An acidic protein surface poses an awkward problem: a binder must compensate every carboxylate it takes out of water while finding some nonpolar surface to bury. This site, on a Pseudomonas SMI1/KNR4 family protein, mixed aspartates and glutamates with a few hydrophobic residues, largely in loops. All structures and outcomes here were computed, so each verdict reflects a predicted interface rather than a measured affinity.

Target: MLTLDDASQNIDIGDFSELERLAGGTLPNAFKVLYLRHNGGFPPSGDFDGDEYVFSINGFNPVKYGRPSIEQLLMRLGEEYSLLKGLVPFAYDDGGNTFMLSVRDADCGVVYLWIQGESRLEKVISSFEEFLSAVESGAEE

Starting nanobody: QLQLVESGGGLVQAGGSMRLSCAASRNFRIYEMGWHRQAPGKQRELVAKIRVGNIDYADSVKGRFTISRDNTKNTVYLQMNSLKVEDTAVYYCAAEDRRKGETYWGQGTQVTVSS

A model of the two together, with the target as the first chain:
């Protein structure tokens, strides 16, 4: 089970409603389970395998609290980049790129990396549950 | 087993340019690919490394060297511009899996920069 260091203030199940409203979709249960245990924070390892490539991860952004919160990031990125609509920013890599969770009907649960310097999305893994498993496995070196 | 073959090295005048290639025996998507170099009597040092969305350079080559890859050709490149005599070294291609602590190395290609 993935643990995160230095989590922000705890939240409850009702605190996801604002984020789901802003995103226009429902968050996967695995996302809610993680964030109820640890509202953001830092994983113990930085490297993990996605479906096809190796990635790095630095930290998870918090819901509701923090500077910035996921809600703040979502509004900022959505204003600047229309192609990110329906994608929820929730984490970042060592290079300042943003992990995005889809809540769109067509690909709900898929995790992408938004590579801002190239203005493109790279698929990371097919579900949030698989994403958490991959990050946890990277820590078990 | 992943095999790496470097090419493109040789003799070049200071201020010149050279492109190194590293052909992999199969796709290298699960590895962090990179270039290292070793000058005579010195330790091998990182020059550049690349993964999806992230490229890192040694300070000594930043702005002069560019790493890139072509996943369809299973090939990694190092474009070296504004070459200096201190860039003289054997250049090695590397594929690293940091989770397993494994690194695959090519046999190297000599780059010699003359004044």
């Amino acid at each position: 089970m993935l643990t995160l260091d230095d989590a922000s203030q705890n939240i409850d199940i009702g605190d996801f409603s604002e984020l789901e409203r802003l995103a226009g979709g429902t968050l996967p249960n695995a996302f809610k389970v993680l964030y109820l245990r640890h509202n953001g924070g830092f994983p113990p390892s930085g490297d993990f395998d996605g479906d096809e490539y190796v990635f790095s991860i630095n930290g998870f952004n918090p819901v509701k609290y923090g500077r910035p919160s996921i809600e703040q990031l979502l509004m900022r990125l959505g204003e600047e980049y229309s192609l990110l609509k329906g994608l929820v920013p929730f984490a970042y890599d060592d290079g300042g790129n943003t992990f995005m969770l889809s809540v769109r009907d067509a690909d709900c649960g898929v995790v992408y990396l938004w590579i801002q310097g190239e203005s493109r999305l790279e698929k990371v893994i097919s579900s949030f549950e698989e994403f958490l498993s991959a990050v946890e496995s990277g820590a078990e070196e | 087993q992943l095999q790496l073959v470097e090419s493109g090295g040789g003799l070049v005048q200071a201020g010149g340019s050279m492109r190194l290639s590293c052909a992999a025996s199969r796709n290298f998507r699960i590895y962090e690919m990179g270039w290292h170099r070793q000058a005579p009597g010195k330790q091998r040092e990182l020059v550049a490394k690349i993964r999806v969305g992230n490229i890192d350079y040694a300070d000594s080559v930043k702005g002069r060297f560019t790493i890139s890859r072509d996943n369809t050709k299973n090939t990694v490149y190092l474009q070296m511009n504004s070459l200096k005599v201190e860039d003289t070294a054997v250049y090695y291609c590397a594929a690293e899996d940091r989770r397993k602590g494994e690194t695959y190395w090519g046999q190297g290609t000599q780059v010699t920069v003359s004044s």

Numbering is sequential along each chain, with no antibody scheme. Substitutions were always in the nanobody, and each candidate was compared with the parent sequence, the best design up to then.

Candidate 1 changed E to G at position 32, V to L at position 52 and R to Y at position 99. E32 had grazed target V54, V52 had rested against target Y53, F55 and E122, and R99 had engaged target D49 and E141. The predicted effect was negative. No reliable pose emerged, possibly because the salt bridge to target D49 was gone.

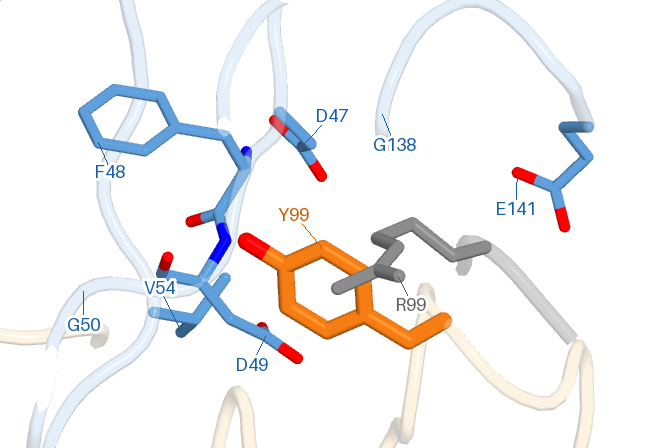
R to Y at position 99, overlaid on the parent pose near target D49 and E141, with the old side chain gray, the new orange and the target blue. Dashes in these pictures mark polar contacts in a single prediction; only those that persist from model to model count as bonds in the text.

Candidate 2 changed N to I at position 54 and D to Y at position 97. N54 had hydrogen-bonded to target D93 and the G95 backbone, while D97 had no steady partner. The predicted effect was positive, and this became the parent sequence. I54 lay against target G95, and Y97 contacted and hydrogen-bonded to target D49. Removing a negative charge near an acidic loop plausibly helped.

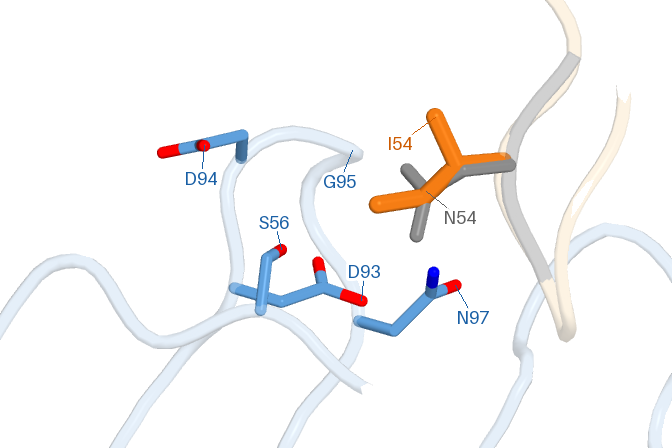
N to I at position 54, near target D93 and G95.

Candidate 3 changed I to S at position 30, V to I at position 52 and Y to Q at position 97. I30 had brushed target E52 and V54, V52 had covered the target's Y53/F55/E122 patch, and Y97 had held target D49. The predicted effect was neutral, so the parent stayed. S30 and I52 kept the old contacts. Q97 lost its partner, perhaps offset by a new backbone hydrogen bond between binder R29 and target V54.

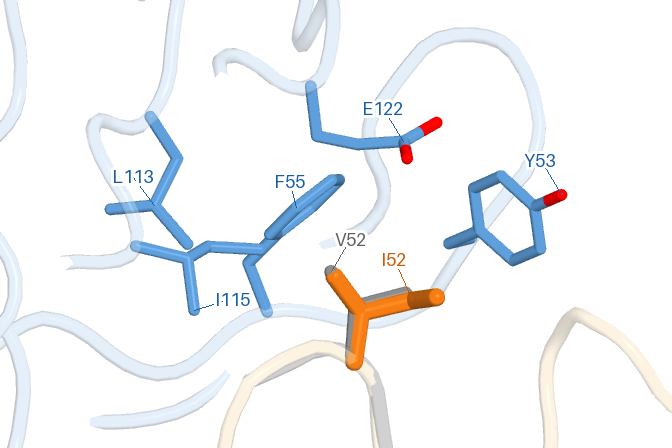
V to I at position 52, near target Y53 and F55.

Candidate 4 changed R to W at position 29 and R to Y at position 99. R29 had leaned on target Y53, and R99 had formed salt bridges with target D49 and E141. The predicted effect was strongly negative, with no dependable pose. Tyrosine cannot replace those ion pairs, though tryptophan's bulk may also have mattered.

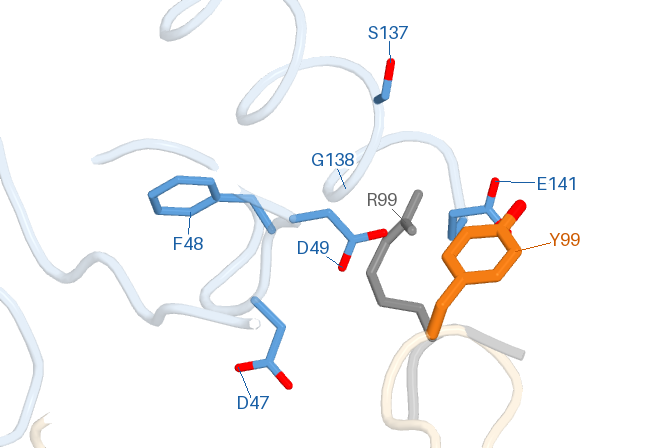
R to Y at position 99, overlaid near target D49 and E141.

Candidate 5 changed I to S at position 54, which had touched target G95, and R to K at position 99, which had bridged target D49 and E141. The pair had a negative predicted effect. S54 found no steady partner, and K99 kept only the D49 bridge of the two. These losses apparently outweighed contacts gained by binder R29 and R98.

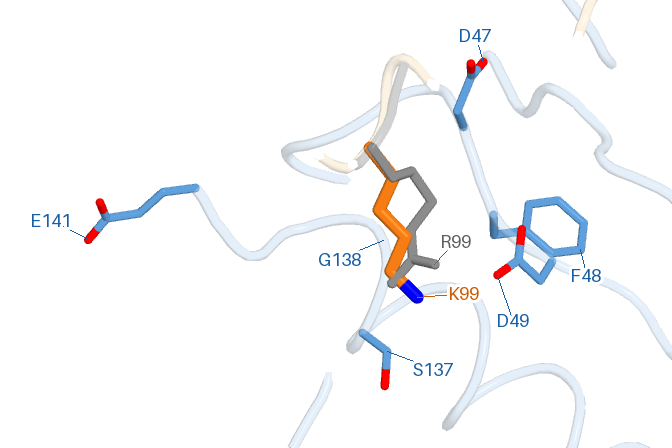
R to K at position 99, near target D49 and E141.

Candidate 6 changed R to N at position 51, Y to R at position 97 and R to T at position 99. R51 had paired with target D47, and the other two had shared target D49. The predicted effect was negative. The nanobody adopted another pose, with R97 paired to target D6 and only glancing contacts from N51 and T99. The two lost arginines had probably helped orient it.

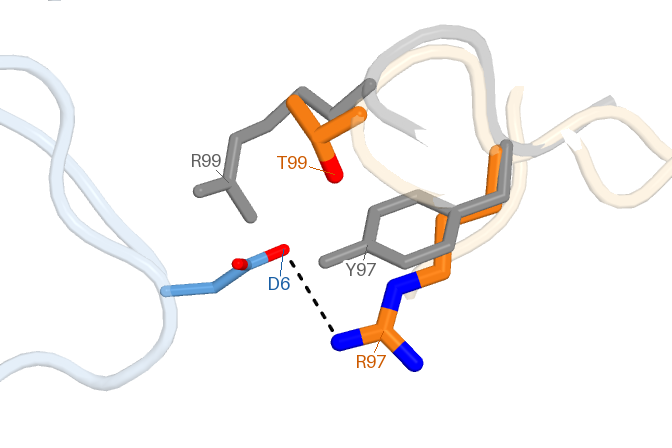
R to T at position 99 and Y to R at position 97, near target D6, with the parent overlaid on the new pose.

Candidate 7 changed R to A at position 29 and V to K at position 52, both previously against target Y53. The predicted effect was strongly negative, and no convincing complex formed. Burying lysine's charge against the aromatic patch was a plausible cause.

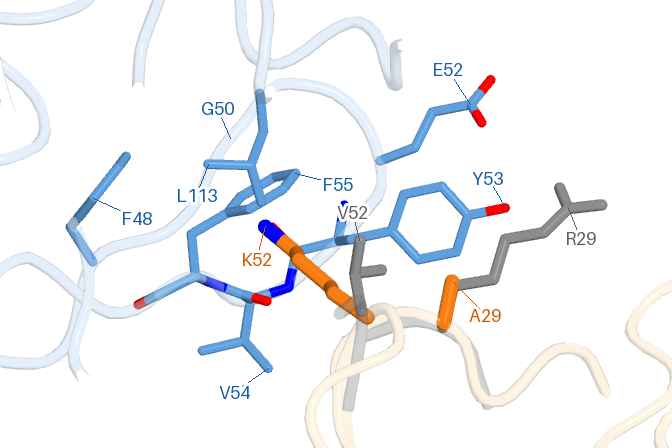
V to K at position 52 and R to A at position 29, overlaid near target Y53 and F55.

Candidate 8 changed I to N at position 30, R to L at position 51 and I to T at position 54. I30 had grazed target E52 and V54, R51 had paired with target D47, and I54 had touched target G95. A strongly negative predicted effect followed, with the pose uncertain. The missing salt bridge was the leading suspect.

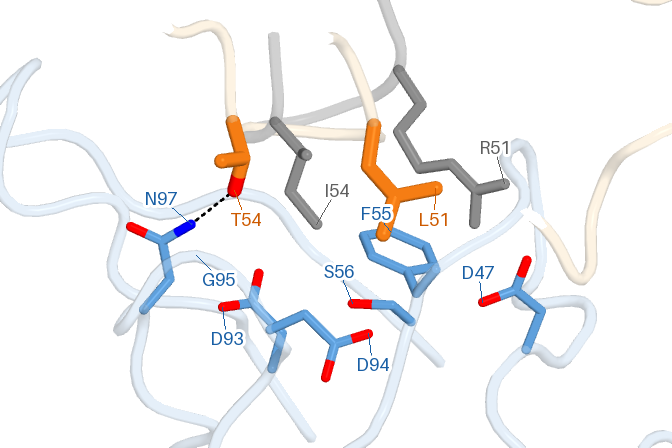
I to T at position 54 and R to L at position 51, near target G95 and D47.

Candidate 9 changed I to R at position 54, D to N at position 56 and R to K at position 99. I54 had touched target G95, D56 had no stable contact, and R99 had bridged target D49 and E141. The predicted effect was positive, and all three were carried forward. R54 formed a salt bridge with target D94, K99 retained one with target D49, and N56 stayed unengaged. Better charge complementarity probably contributed.

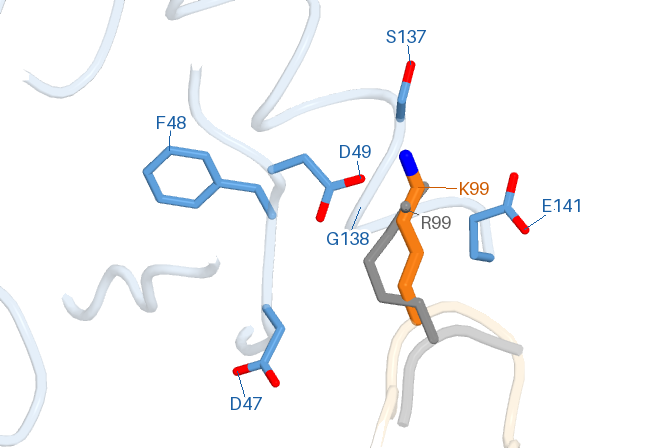
R to K at position 99, near target D49, G138 and E141.

Candidate 10 changed R to G at position 29 and K to R at position 99. R29 had lain against target E52 and Y53, while K99 had paired with target D49. The predicted effect was positive, giving a new parent sequence. G29 made a backbone-to-backbone hydrogen bond with target V54, and R99 bridged both target D49 and E141. Glycine may have eased the backbone's approach, while arginine's broad guanidinium group suited two carboxylates.

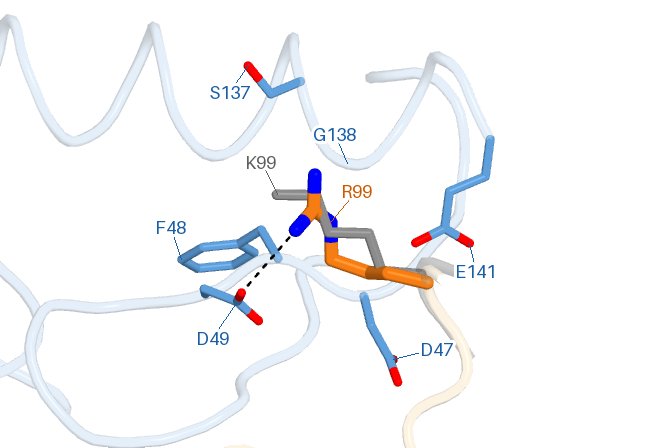
K to R at position 99, near target D47, D49 and E141.

Candidate 11 changed R to I at position 54 and Y to G at position 97, whose target partners had been D94 and D49, respectively. The predicted effect was strongly negative, leaving no trustworthy pose. Earlier parents had tolerated I54, so suspicion fell on losing the tyrosine and loosening CDR3.

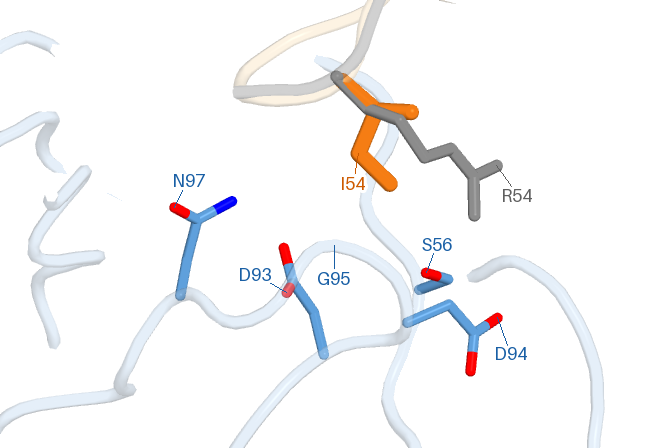
R to I at position 54, overlaid near target D94.

Candidate 12 changed R to I at position 54 and I to T at position 55. R54 had paired with target D94, whereas I55 had no lasting contact. The predicted effect was positive, and both substitutions were kept. I54 now lay across target D93, D94 and G95, so close packing may have been worth more than the ion pair. T55 gained no partner, leaving its role unexplained.

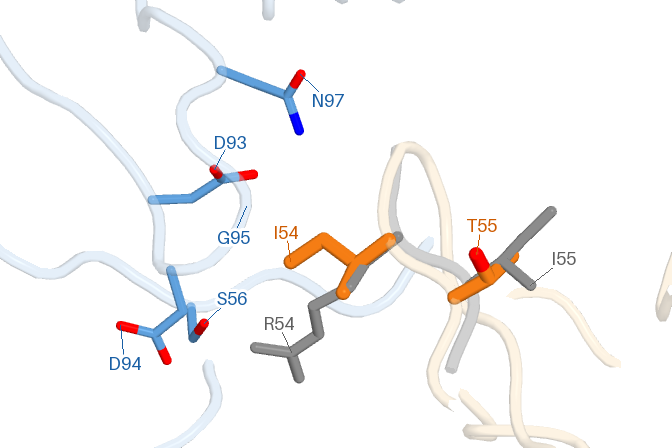
R to I at position 54 and I to T at position 55, near target D93, D94 and G95.

Candidate 13 changed G to R at position 29, which had bonded to target V54, and R to K at position 99, which had bridged target D49 and E141. The predicted effect was negative. R29 leaned on target E52 and Y53 without the backbone bond, K99 bridged only target D49, and binder R98 lost packing against target D47. Any of these losses could have contributed.

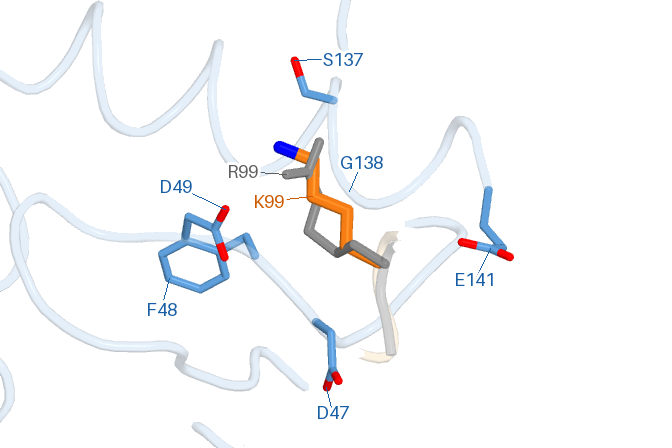
R to K at position 99, near target D47, D49 and E141.

Candidate 14 changed G to I at position 29 and I to N at position 54. G29 had bonded to target V54, and I54 had covered target D93 through G95. The predicted effect was strongly negative, with no credible pose. Since the starting design had accommodated N54, a branched side chain at position 29 seemed the likelier problem.

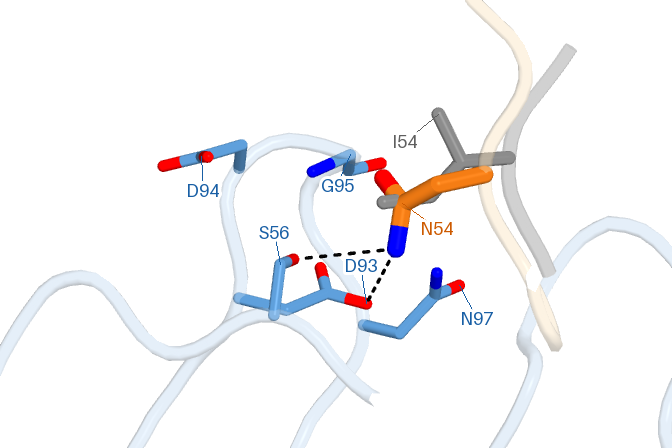
I to N at position 54, near target D93 and G95.

Candidate 15 changed G to R at position 29, the partner of target V54, and V to I at position 52, on the target's aromatic patch. Their predicted effect was strongly negative. Both kept those contacts, and R29 added target Y53, but binder R51 and R98 lost packing against target V54 and D47, respectively. The contacts did not readily explain so large a drop.

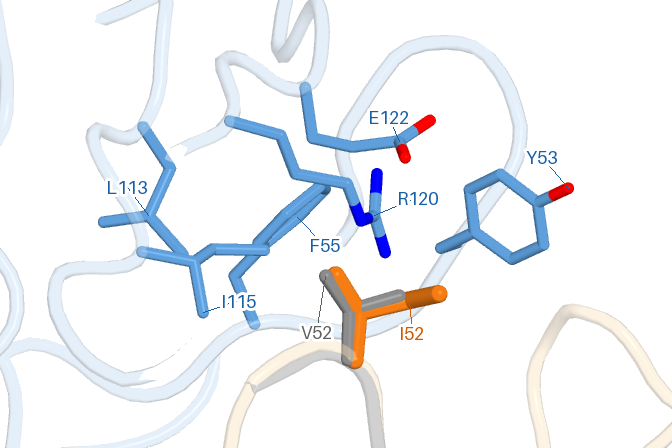
V to I at position 52, near target Y53, F55 and E122.

Candidate 16 changed G to Y at position 29 and R to L at position 51. Both old residues had contacted target V54, and R51 had also paired with target D47. The predicted effect was strongly negative, and the nanobody could not be placed reliably. Crowding in CDR1 or the lost charge could have been responsible.

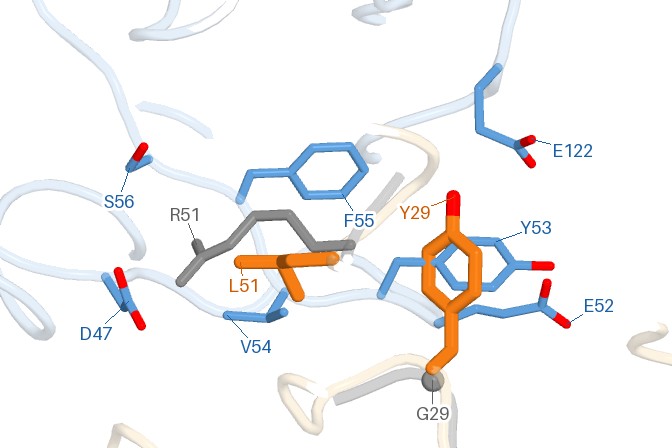
G to Y at position 29 and R to L at position 51, overlaid near target V54 and D47.

Candidate 17 changed G to S at position 29, R to K at position 51 and R to Y at position 99. Their main target partners had been V54, D47 and the D49/E141 pair, respectively. Together they had a strongly negative predicted effect. As in every candidate carrying Y99, the pose was unresolved, so lysine at position 51 could not be judged separately.

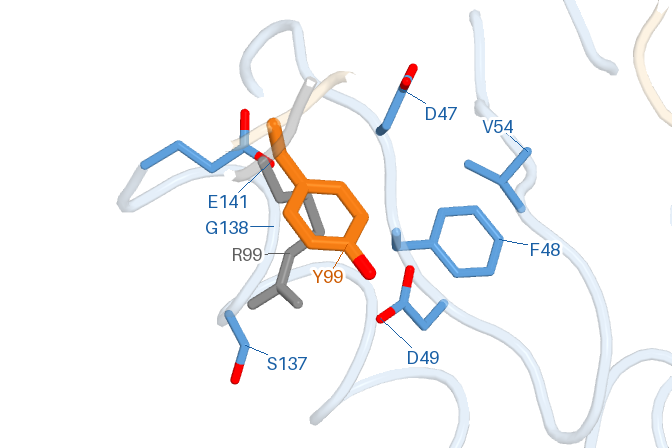
R to Y at position 99, overlaid near target D49 and E141.

Candidate 18 changed G to R at position 29, I to F at position 30 and I to N at position 54. G29 had bonded to target V54, I30 had skimmed the same loop, and I54 had covered target D93 through G95. The predicted effect was negative. Yet R29 kept the backbone bond and paired with target E52, F30 pressed against target D49, E52 and Y53, and N54 hydrogen-bonded to target D93 and G95. The added contacts may not have repaid the cost of desolvating polar groups.

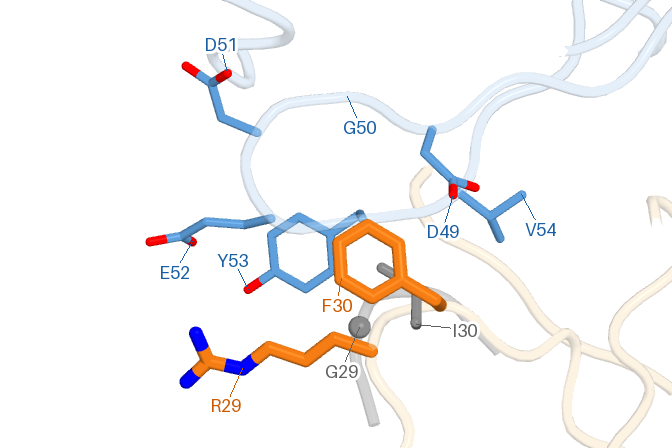
I to F at position 30 and G to R at position 29, near target D49, E52 and Y53.

The best design overall was candidate 12: QLQLVESGGGLVQAGGSMRLSCAASRNFGIYEMGWHRQAPGKQRELVAKIRVGITNYADSVKGRFTISRDNTKNTVYLQMNSLKVEDTAVYYCAAEYRRKGETYWGQGTQVTVSS

Its net substitutions were R to G at position 29, N to I at position 54, I to T at position 55, D to N at position 56 and D to Y at position 97. Relative to the start, their predicted effect was strongly positive, and the interface was modelled with confidence.

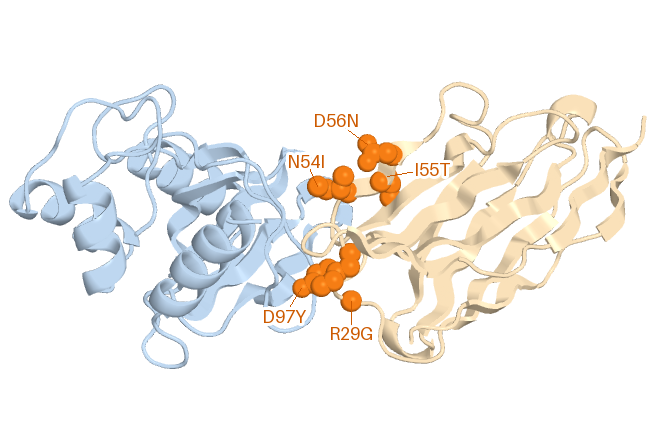
The final complex, with the target pale blue, the binder pale orange and side chains differing from the start as orange spheres.

No candidate tested a substitution alone, so preferences at individual positions remained inferences. The predictions favored arginines facing the acidic loops: binder R51 and R98 at target D47, and R99 between target D49 and E141, supported by binder Y97 at target D49. They also favored compact, nonpolar V52 on the target's Y53/F55/E122 patch, and glycine at position 29 beside the target's V54 backbone. Position 54 accommodated arginine, but the best design used isoleucine there, alongside T55. Binder G53 and N71, never varied, hydrogen-bonded to target N97 and Y53, respectively.

The predictions disfavored combinations that removed the positive charge at position 51 or 99, put lysine at 52 or glycine at 97, or replaced G29 with a bulky residue.